Student: Which surface does this antibody Fv cover on its target, molybdenum cofactor guanylyltransferase from Dysosmobacter?

Target: MLSPDSCAAVVLAGGQSRRMGRCKALLPLEDGTMLAHIARELAVFPERWLSANDPALGNGFPGKTIPDIYPSSGPLAGLHAVFQQIQKDWLFCVTCDMPRFTQEVASAMLAAFPPEADAMICVDGSGQVHPLCGIYARTALPILEQHLQSGDLRVMALLSELCAIPFETAGRFPDTLFLNINTPQAYNALLEKGGRDD

Starting design: VH: EVQLQQSGPELEKPGASVKISCMASGYIFPNYVMNWVKQSNGKSLEWIGNIATDNGDTRYNQKFKDKATLTVDKSSSTAYMQLKSLTSEDSAVYYCARGPISRRRGSALDYWGQGTSVTVSS VL: DIVMTQSPATLSVTPGDRVSLSCRASQSIYFYFHWYQQKSHESPRLLIKYNLNFGIPSRFSGSGSGSDFTLSINSVEPEDVGVYYCQNDYSEQITFGSGTKLEIK

Modelled complex:
């Protein structure tokens, strides 16, 4: 069990989707941008970070923005950069493209996290692993750095070498929690459903 | 490709000592802990102990603390286990096995050596 | 020491069967738990770590927490013959179960 005060949070926004024709983090939703929505859902964390190589994405974000130290090295580089700046031993991460993410998910994961684990990551009802919705411990950092140095940037490869445990969301949260907005069609579908949720 | 190459079979007399080597390759040796496991005639596996390869700190199963001595040579990426005062009950296959850097828990043994057979005969 | 009790000791099956192997800890070990497979004349192989699968065949899955754990094989294949061991990873003294031997009729 972790308190929100012992854990920092990061929104991973390093990859800009060119298929959308616009930055996904700034796509409008009902009451602000996708990034602003995720930031509000992370308000349980006093210390919030934005992992982004474009500093303009940080305008209005309620926290600090940090670029990667290891260039062109994917989401592992984002986690690494934040760990270099924080004193806390735990880091909650979520991507900027999960419009259905809620604070209740973060709170449930903090409550379930055993301090001795290196990571806890979401697993949905189909068994799919969502490693960029999870809690990472500082104890993962030596292995994470090894992956950055060797160029094996696959997050599942990192997890295979850690005390990484599942957080099963089935029966607690709907599988639409992990809906990602990766195309204009998915974005438009979200906007149509967002006005009415049957 | 992670590999753990153990030294070959040993045939010894009661009262002797033997030193088994385990040479590691394919990973950053100080970032992992080396464990040793005994398997007697297809019986259940027994954990002997482990050694932190960065600083040489050891942990032993209480059953083996007066039997086994674990050491490492970082320059050759090699772990060693010495068994002393051999008896017929020490006849077994001995494995080295890699675990995560120890912090209290988290010792899943993800790669194993091929095993070293030790036979003690009178 | 935490005792790991495996059942059954031997499991004889037909290829294609769905099977379950049981492991019980003498106290709660939460999820600090692993499964190993050892085929004849081979070293043990880590199969399931904390109920997660990292590149082993998808027919294998682990479940359970606390003190009762299950390894499931949803369609047994002939190459699955071997002995399966569970491991406690909660205490500083690593302990293994006595094994379940899987064999084909």
């Amino acid at each position: 069990m972790l308190s929100p005060d012992s854990c920092a949070a990061v929104v991973l926004a390093g990859g800009q989707s060119r298929r959308m024709g616009r930055c996904k983090a700034l796509l409008p939703l009902e009451d602000g941008t996708m990034l602003a929505h995720i930031a509000r859902e992370l308000a349980v964390f006093p210390e919030r970070w934005l992992s982004a190589n474009d500093p303009a994405l940080g305008n209005g974000f309620p926290g600090k923005t940090i670029p990667d130290i290891y260039p062109s090295s994917g989401p592992l580089a984002g986690l690494h950069a934040v760990f270099q700046q924080i004193q806390k031993d735990w880091l909650f991460c979520v991507t900027c493209d999960m419009p259905r993410f809620t604070q209740e998910v973060a709170s449930a994961m903090l409550a379930a996290f055993p301090p001795e684990a290196d990571a806890m990551i979401c697993v949905d009802g189909s068994g799919q692993v969502h490693p960029l919705c999870g809690i990472y411990a500082r104890t993962a950092l030596p292995i994470l750095e090894q992956h950055l140095q060797s160029g094996d940037l696959r997050v599942m490869a990192l997890l295979s070498e850690l005390c990484a445990i599942p957080f099963e969301t089935a029966g607690r949260f709907p599988d639409t929690l992990f809906l990602n907005i990766n195309t204009p069609q998915a974005y438009n579908a979200l906007l149509e459903k967002g006005g009415r949720d049957d | 490709e992670v590999q753990l190459q153990q030294s070959g079979p040993e045939l010894e007399k009661p009262g002797a000592s033997v030193k088994i080597s385990c040479m590691a390759s394919g990973y950053i040796f100080p970032n992992y802990v080396m464990n040793w496991v005994k398997q007697s005639n297809g019986k259940s596996l027994e954990w002997i102990g482990n050694i932190a390869t960065d600083n040489g700190d050891t942990r032993y199963n209480q059953k083996f603390k007066d039997k086994a001595t674990l050491t490492v040579d970082k320059s050759s990426s090699t772990a060693y286990m010495q068994l002393k005062s051999l008896t017929s009950e020490d006849s077994a296959v001995y494995y080295c096995a890699r675990g995560p850097i120890s912090r209290r828990r988290g010792s899943a043994l993800d790669y194993w050596g091929q095993g070293t057979s030790v036979t003690v005969s009178s | 020491d935490i005792v790991m009790t495996q059942s059954p000791a031997t499991l004889s099956v037909t290829p294609g069967d769905r099977v379950s192997l049981s492991c019980r800890a003498s106290q709660s070990i939460y999820f600090y738990f692993h499964w190993y497979q050892q085929k004849s004349h081979e070293s043990p192989r880590l199969l399931i770590k904390y109920n997660l699968n990292f590149g082993i065949p998808s027919r294998f899955s682990g479940s359970g927490s606390g003190s009762d754990f299950t390894l499931s094989i949803n369609s047994v294949e002939p190459e699955d013959v071997g002995v399966y061991y569970c491991q406690n990873d909660y205490s500083e003294q690593i302990t293994f179960g006595s094994g379940t031997k899987l064999e084909i009729k």

Tutor: It spans an acidic loop (Glu116, Asp118), helical residues (Ile143, Gln146, Met156 to Glu161), and a largely nonpolar stretch running into a strand (Leu162 to Pro166). Numbering is sequential along each chain. All structures and binding outcomes here are computational estimates, and none has been measured.

Student: The first mutant changes light phenylalanine 31 to tyrosine, tyrosine 32 to phenylalanine, phenylalanine 54 to leucine and aspartate 89 to threonine. What do the originals touch?

Tutor: On the target, Phe31 meets Ile165, Tyr32 hydrogen-bonds to Glu116, and Phe54 covers Met156, Leu159 and Ser160; Asp89 has no regular partner. The mutant scores far below the start, our working design. Its placement is uncertain, so no single change can be blamed.

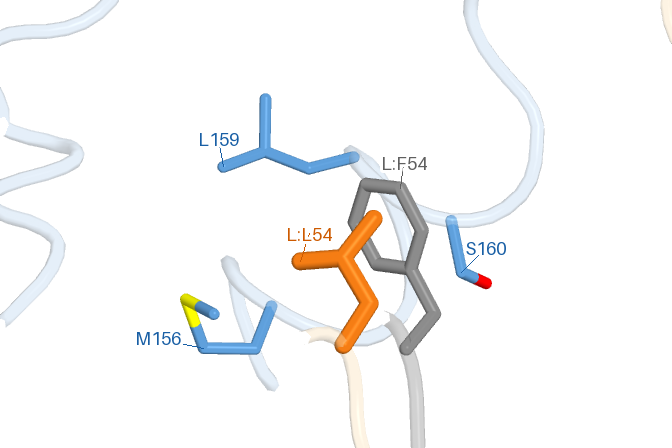
Light phenylalanine 54 to leucine, with the old side chain gray, the new one orange and target Met156, Leu159 and Ser160 blue. Each close-up shows one of several predicted models, with close polar atoms joined by dashes; a bond that most other predictions lack is treated as absent in the text.

Student: What about heavy serine 102 to leucine, in CDR-H3?

Tutor: The serine makes no lasting target contact, yet the mutant underperforms badly in silico. No reliable pose emerges, and the contacts offer no explanation.

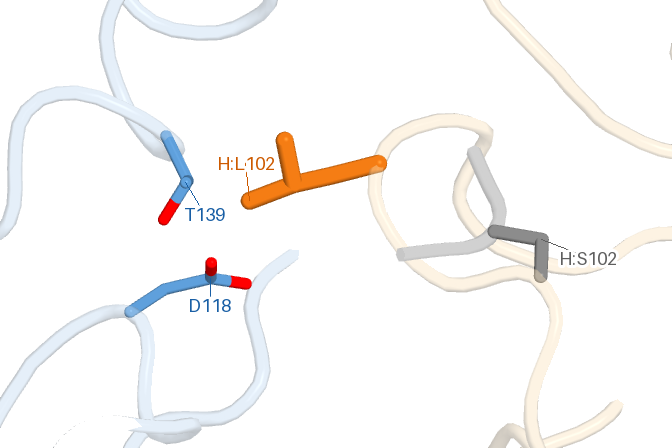
Heavy serine 102 to leucine, overlaid on the earlier pose near target Asp118 and Thr139.

Student: And heavy tyrosine 32 to methionine, arginine 103 to lysine and arginine 105 to glutamate, with light tyrosine 50 to isoleucine?

Tutor: Heavy Tyr32 rests on target Ile143 and hydrogen-bonds to Gln146 and Glu161. Arg103 forms a salt bridge with target Asp118, Arg105 grazes Glu116, and light Tyr50 lies along Cys163 to Ile165. The set is predicted to impair binding severely. The pose is unresolved, but placing glutamate near the acidic loop may contribute.

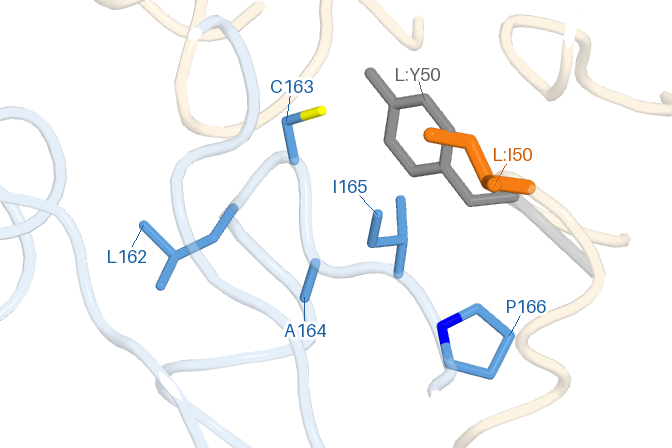
Light tyrosine 50 to isoleucine, overlaid on the earlier pose along target Leu162 to Pro166.

Student: Suppose heavy tyrosine 32 goes to isoleucine, with light tyrosine 32 to glutamate, tyrosine 50 to phenylalanine and phenylalanine 54 to histidine?

Tutor: All four aromatics touch the target, light Tyr32 at Glu116. This scores far below the working design, with no dependable pose. Glutamate facing glutamate could repel, though that change is not isolated.

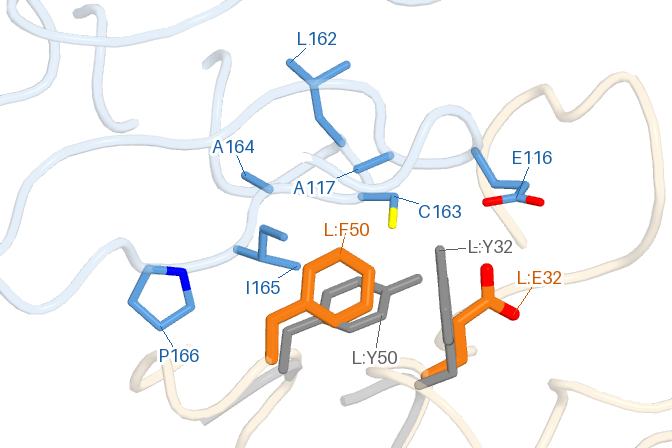
Light tyrosine 50 to phenylalanine and tyrosine 32 to glutamate, overlaid on the earlier pose near target Ile165 and Glu116.

Student: How about heavy aspartate 57 to serine and arginine 105 to lysine, plus light tyrosine 32 to phenylalanine and phenylalanine 54 to leucine?

Tutor: Asp57 has no consistent contact, Arg105 and Tyr32 reach target Glu116, and Phe54 covers the Met156 patch. The mutant underperforms in silico. Phenylalanine lacks the hydroxyl that bonds to Glu116, but without a settled pose the cause stays open.

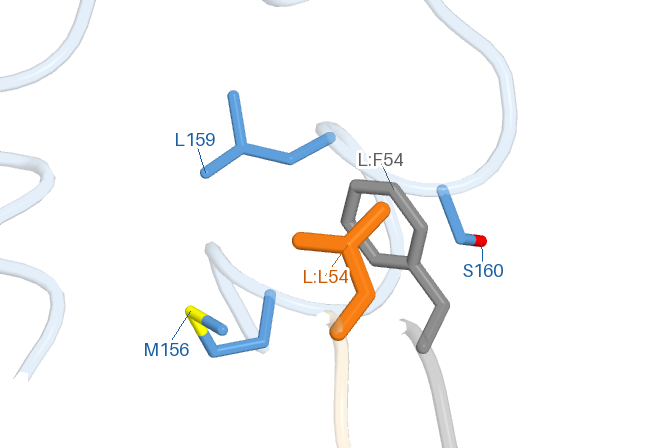
Light phenylalanine 54 to leucine beside target Met156, Leu159 and Ser160.

Student: What does heavy asparagine 31 to aspartate do alone?

Tutor: Asn31, in CDR-H1, hydrogen-bonds to target Gln146. The change is predicted to impair binding, and the pose becomes uncertain. Aspartate keeps the shape but trades a hydrogen-bond donor for a negative charge, which may suit this acidic surface poorly.

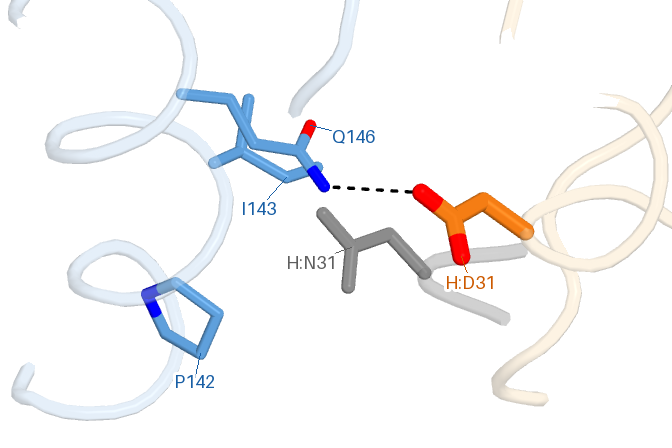
Heavy asparagine 31 to aspartate near target Pro142, Ile143 and Gln146.

Student: And heavy arginine 105 to leucine, with light phenylalanine 31 to tyrosine, leucine 52 to phenylalanine and phenylalanine 54 to leucine?

Tutor: Leu52 fits against target Ala164 and Pro166, while the others touch Glu116, Ile165 and the Met156 patch. This mutant scores far below the working design and has no clear placement. A ring at light 52 might crowd the strand.

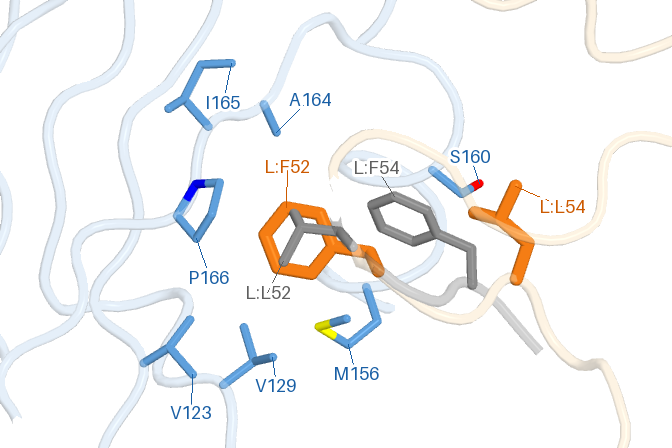
Light leucine 52 to phenylalanine and phenylalanine 54 to leucine near target Met156, Ala164 and Pro166.

Student: What about just heavy tyrosine 32 to glutamate?

Tutor: That tyrosine links target Ile143, Gln146 and Glu161. The mutant underperforms in silico, leaving no trustworthy pose. Losing the ring plausibly costs packing, and the new acid may repel Glu161.

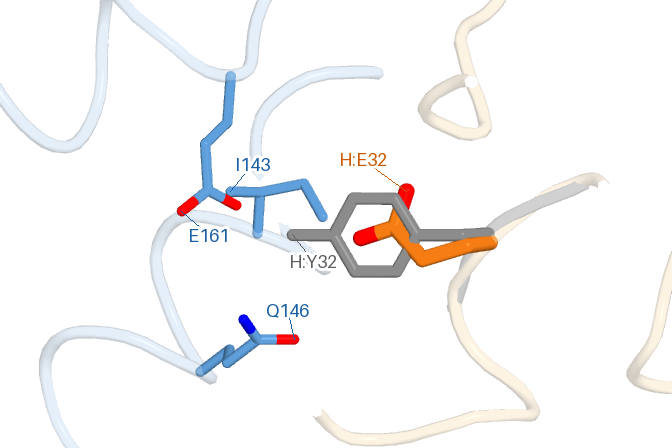
Heavy tyrosine 32 to glutamate, overlaid on the earlier pose beside target Ile143, Gln146 and Glu161.

Student: Then heavy tyrosine 32 to tryptophan and arginine 103 to leucine, with light phenylalanine 31 to isoleucine and tyrosine 32 to phenylalanine?

Tutor: The originals bond to target Gln146, Glu161, Asp118 and Glu116, and Phe31 touches Ile165. Predicted binding is sharply impaired. The new contacts are unknown, but removing partners for three target acids is a plausible cost.

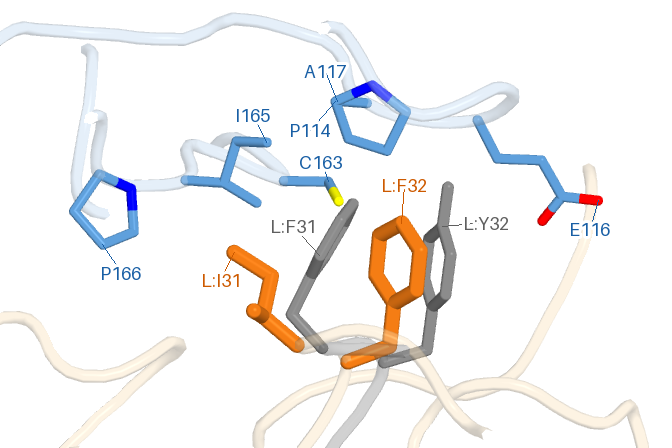
Light tyrosine 32 to phenylalanine and phenylalanine 31 to isoleucine near target Glu116, Cys163 and Ile165.

Student: How do heavy arginine 103 to serine and light lysine 49 to phenylalanine, leucine 52 to glycine and phenylalanine 54 to histidine fare?

Tutor: Lys49, a framework residue, hydrogen-bonds to the target backbone at Ser160 and Leu162. Arg103 pairs with Asp118, and the other two supply nonpolar packing. The mutant underperforms heavily in silico and cannot be placed reliably, perhaps because so many contacts are disturbed together.

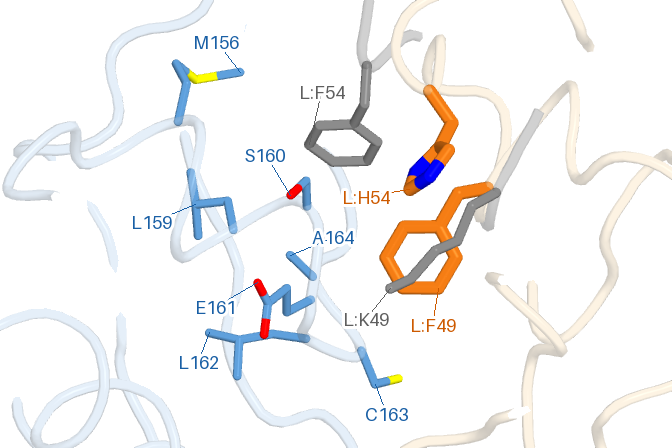
Light lysine 49 to phenylalanine and phenylalanine 54 to histidine, overlaid on the earlier pose near target Met156, Ser160 and Leu162.

Student: And heavy isoleucine 28 to leucine, with light phenylalanine 31 to tyrosine, leucine 52 to alanine and phenylalanine 54 to tyrosine?

Tutor: Ile28 leans on target Gln146, and the light residues cover the strand and the Met156 patch. The result scores far below the working design, its pose undetermined. Alanine may leave a gap, and the added hydroxyls may dislike nonpolar neighbors.

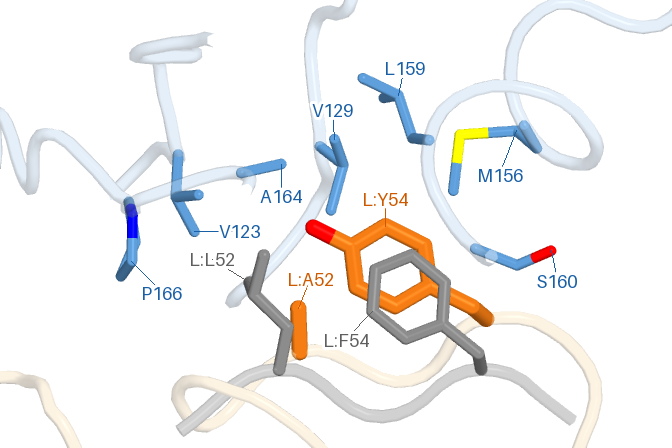
Light phenylalanine 54 to tyrosine and leucine 52 to alanine near target Met156, Leu159 and Pro166.

Student: What of heavy proline 100 to arginine and serine 102 to leucine, with light tyrosine 30 to lysine and tyrosine 32 to arginine?

Tutor: Only Tyr32 has a steady contact, with target Glu116. This mutant outperforms the start in silico and becomes the working design. Heavy Arg100 forms a salt bridge with target Asp118 and rests on Ile143, while light Arg32 forms another with Glu116. Heavy Leu102 and light Lys30 find no regular partners.

The pose shifts: light Phe31 gains target Glu116 and Cys163, light Asn51 gains Pro166, and heavy Ile28 and Tyr32 lose Gln146. Charge matching probably helps, though no change earns sole credit. Leu102, harmful alone, is carried along.

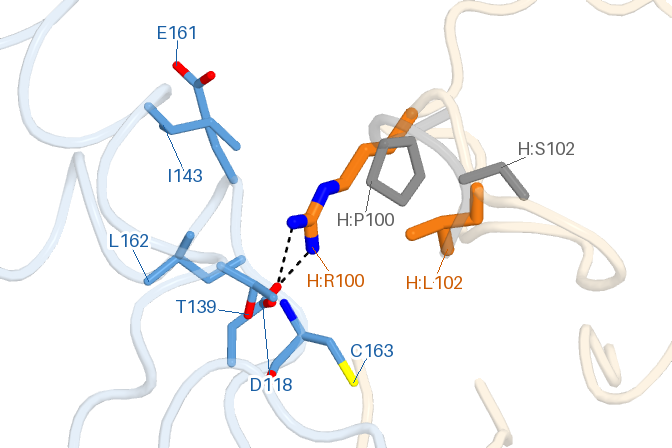
Heavy proline 100 to arginine and serine 102 to leucine near target Asp118, Thr139 and Ile143.

Student: On that background, what about light phenylalanine 54 to leucine alone?

Tutor: Phe54 still covers target Met156, Leu159 and Ser160. The change is predicted to improve binding and joins the working design. Leucine keeps all three contacts, while light Leu52 loses target Ile165. A smaller, branched side chain may fit this helix better in the shifted pose, although the contacts alone don't explain the gain. Its earlier appearances came with other changes, on the starting design.

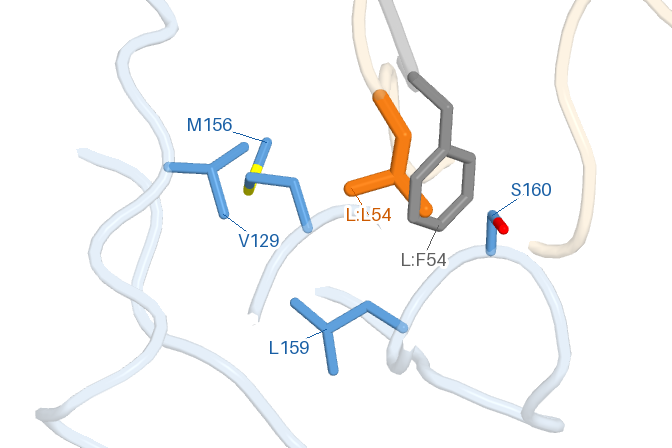
Light phenylalanine 54 to leucine near target Val129, Met156, Leu159 and Ser160.

Student: And heavy arginine 98 to glutamate and arginine 105 to glutamine, with light phenylalanine 31 to leucine and asparagine 51 to leucine?

Tutor: Arg98 brushes target Glu161, and Arg105 now forms a salt bridge with Glu116. Phe31 spans target Pro114, Glu116, Ala117, Cys163 and Ile165, and Asn51 touches Pro166. The mutant scores far below the working design, with no credible pose. Lost positive charge and a missing ring are both suspects.

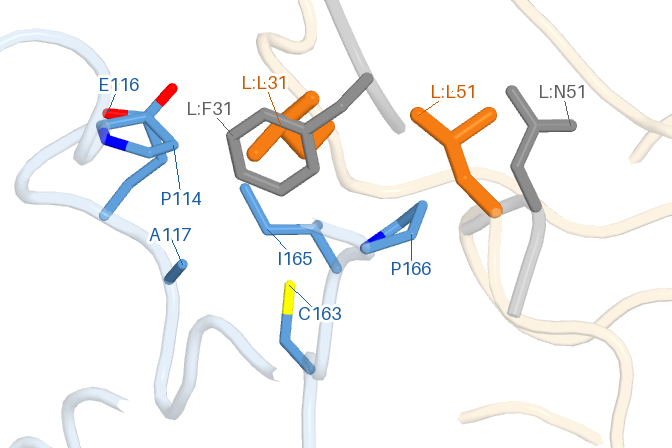
Light phenylalanine 31 to leucine and asparagine 51 to leucine near target Pro114, Ile165 and Pro166.

Student: What about light arginine 32 to phenylalanine?

Tutor: Arg32 has its salt bridge to target Glu116. The mutant scores about level with the working design, so the arginine stays. Phenylalanine lies against Glu116 instead. Heavy Arg100 leaves target Asp118 for Glu161 and Gln146, and heavy Tyr32 gains packing on Glu161. Heavy Asn31 and Arg105 lose their bonds. These gains and losses may cancel.

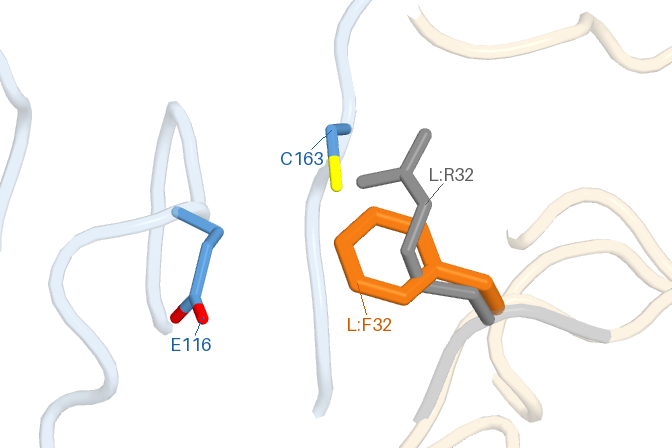
Light arginine 32 to phenylalanine beside target Glu116 and Cys163.

Student: Which design is best overall?

Tutor: The one with heavy Arg100 and Leu102 and light Lys30, Arg32 and Leu54. It far outperforms the start in silico, with a moderately confident interface.

Final design: VH: EVQLQQSGPELEKPGASVKISCMASGYIFPNYVMNWVKQSNGKSLEWIGNIATDNGDTRYNQKFKDKATLTVDKSSSTAYMQLKSLTSEDSAVYYCARGRILRRRGSALDYWGQGTSVTVSS VL: DIVMTQSPATLSVTPGDRVSLSCRASQSIKFRFHWYQQKSHESPRLLIKYNLNLGIPSRFSGSGSGSDFTLSINSVEPEDVGVYYCQNDYSEQITFGSGTKLEIK

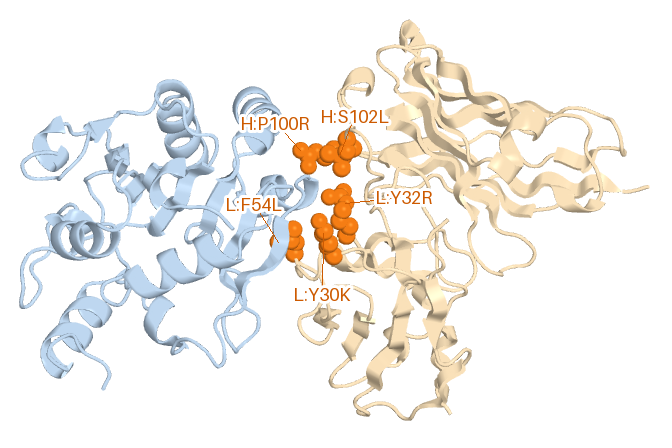
The final complex, with the target pale blue, the binder pale orange and changed side chains as orange spheres.

Student: So what does this target want?

Tutor: The predictions favor positive side chains facing its acidic loop: heavy Arg100 at Asp118, and heavy Arg105 and light Arg32 at Glu116, though phenylalanine does about as well at light 32. They favor leucine at light 54 against the target's Met156 helix, with light Phe31, Tyr50, Asn51 and Leu52 covering the strand. Hydrogen bonds complete the modelled interface: heavy Asn31 to target Gln146, heavy Tyr32 to Glu161, and light Lys49 to the backbone. The predictions argue against acids at heavy 31 and 32, leucine at heavy 102 on its own, and replacing several contact residues at once.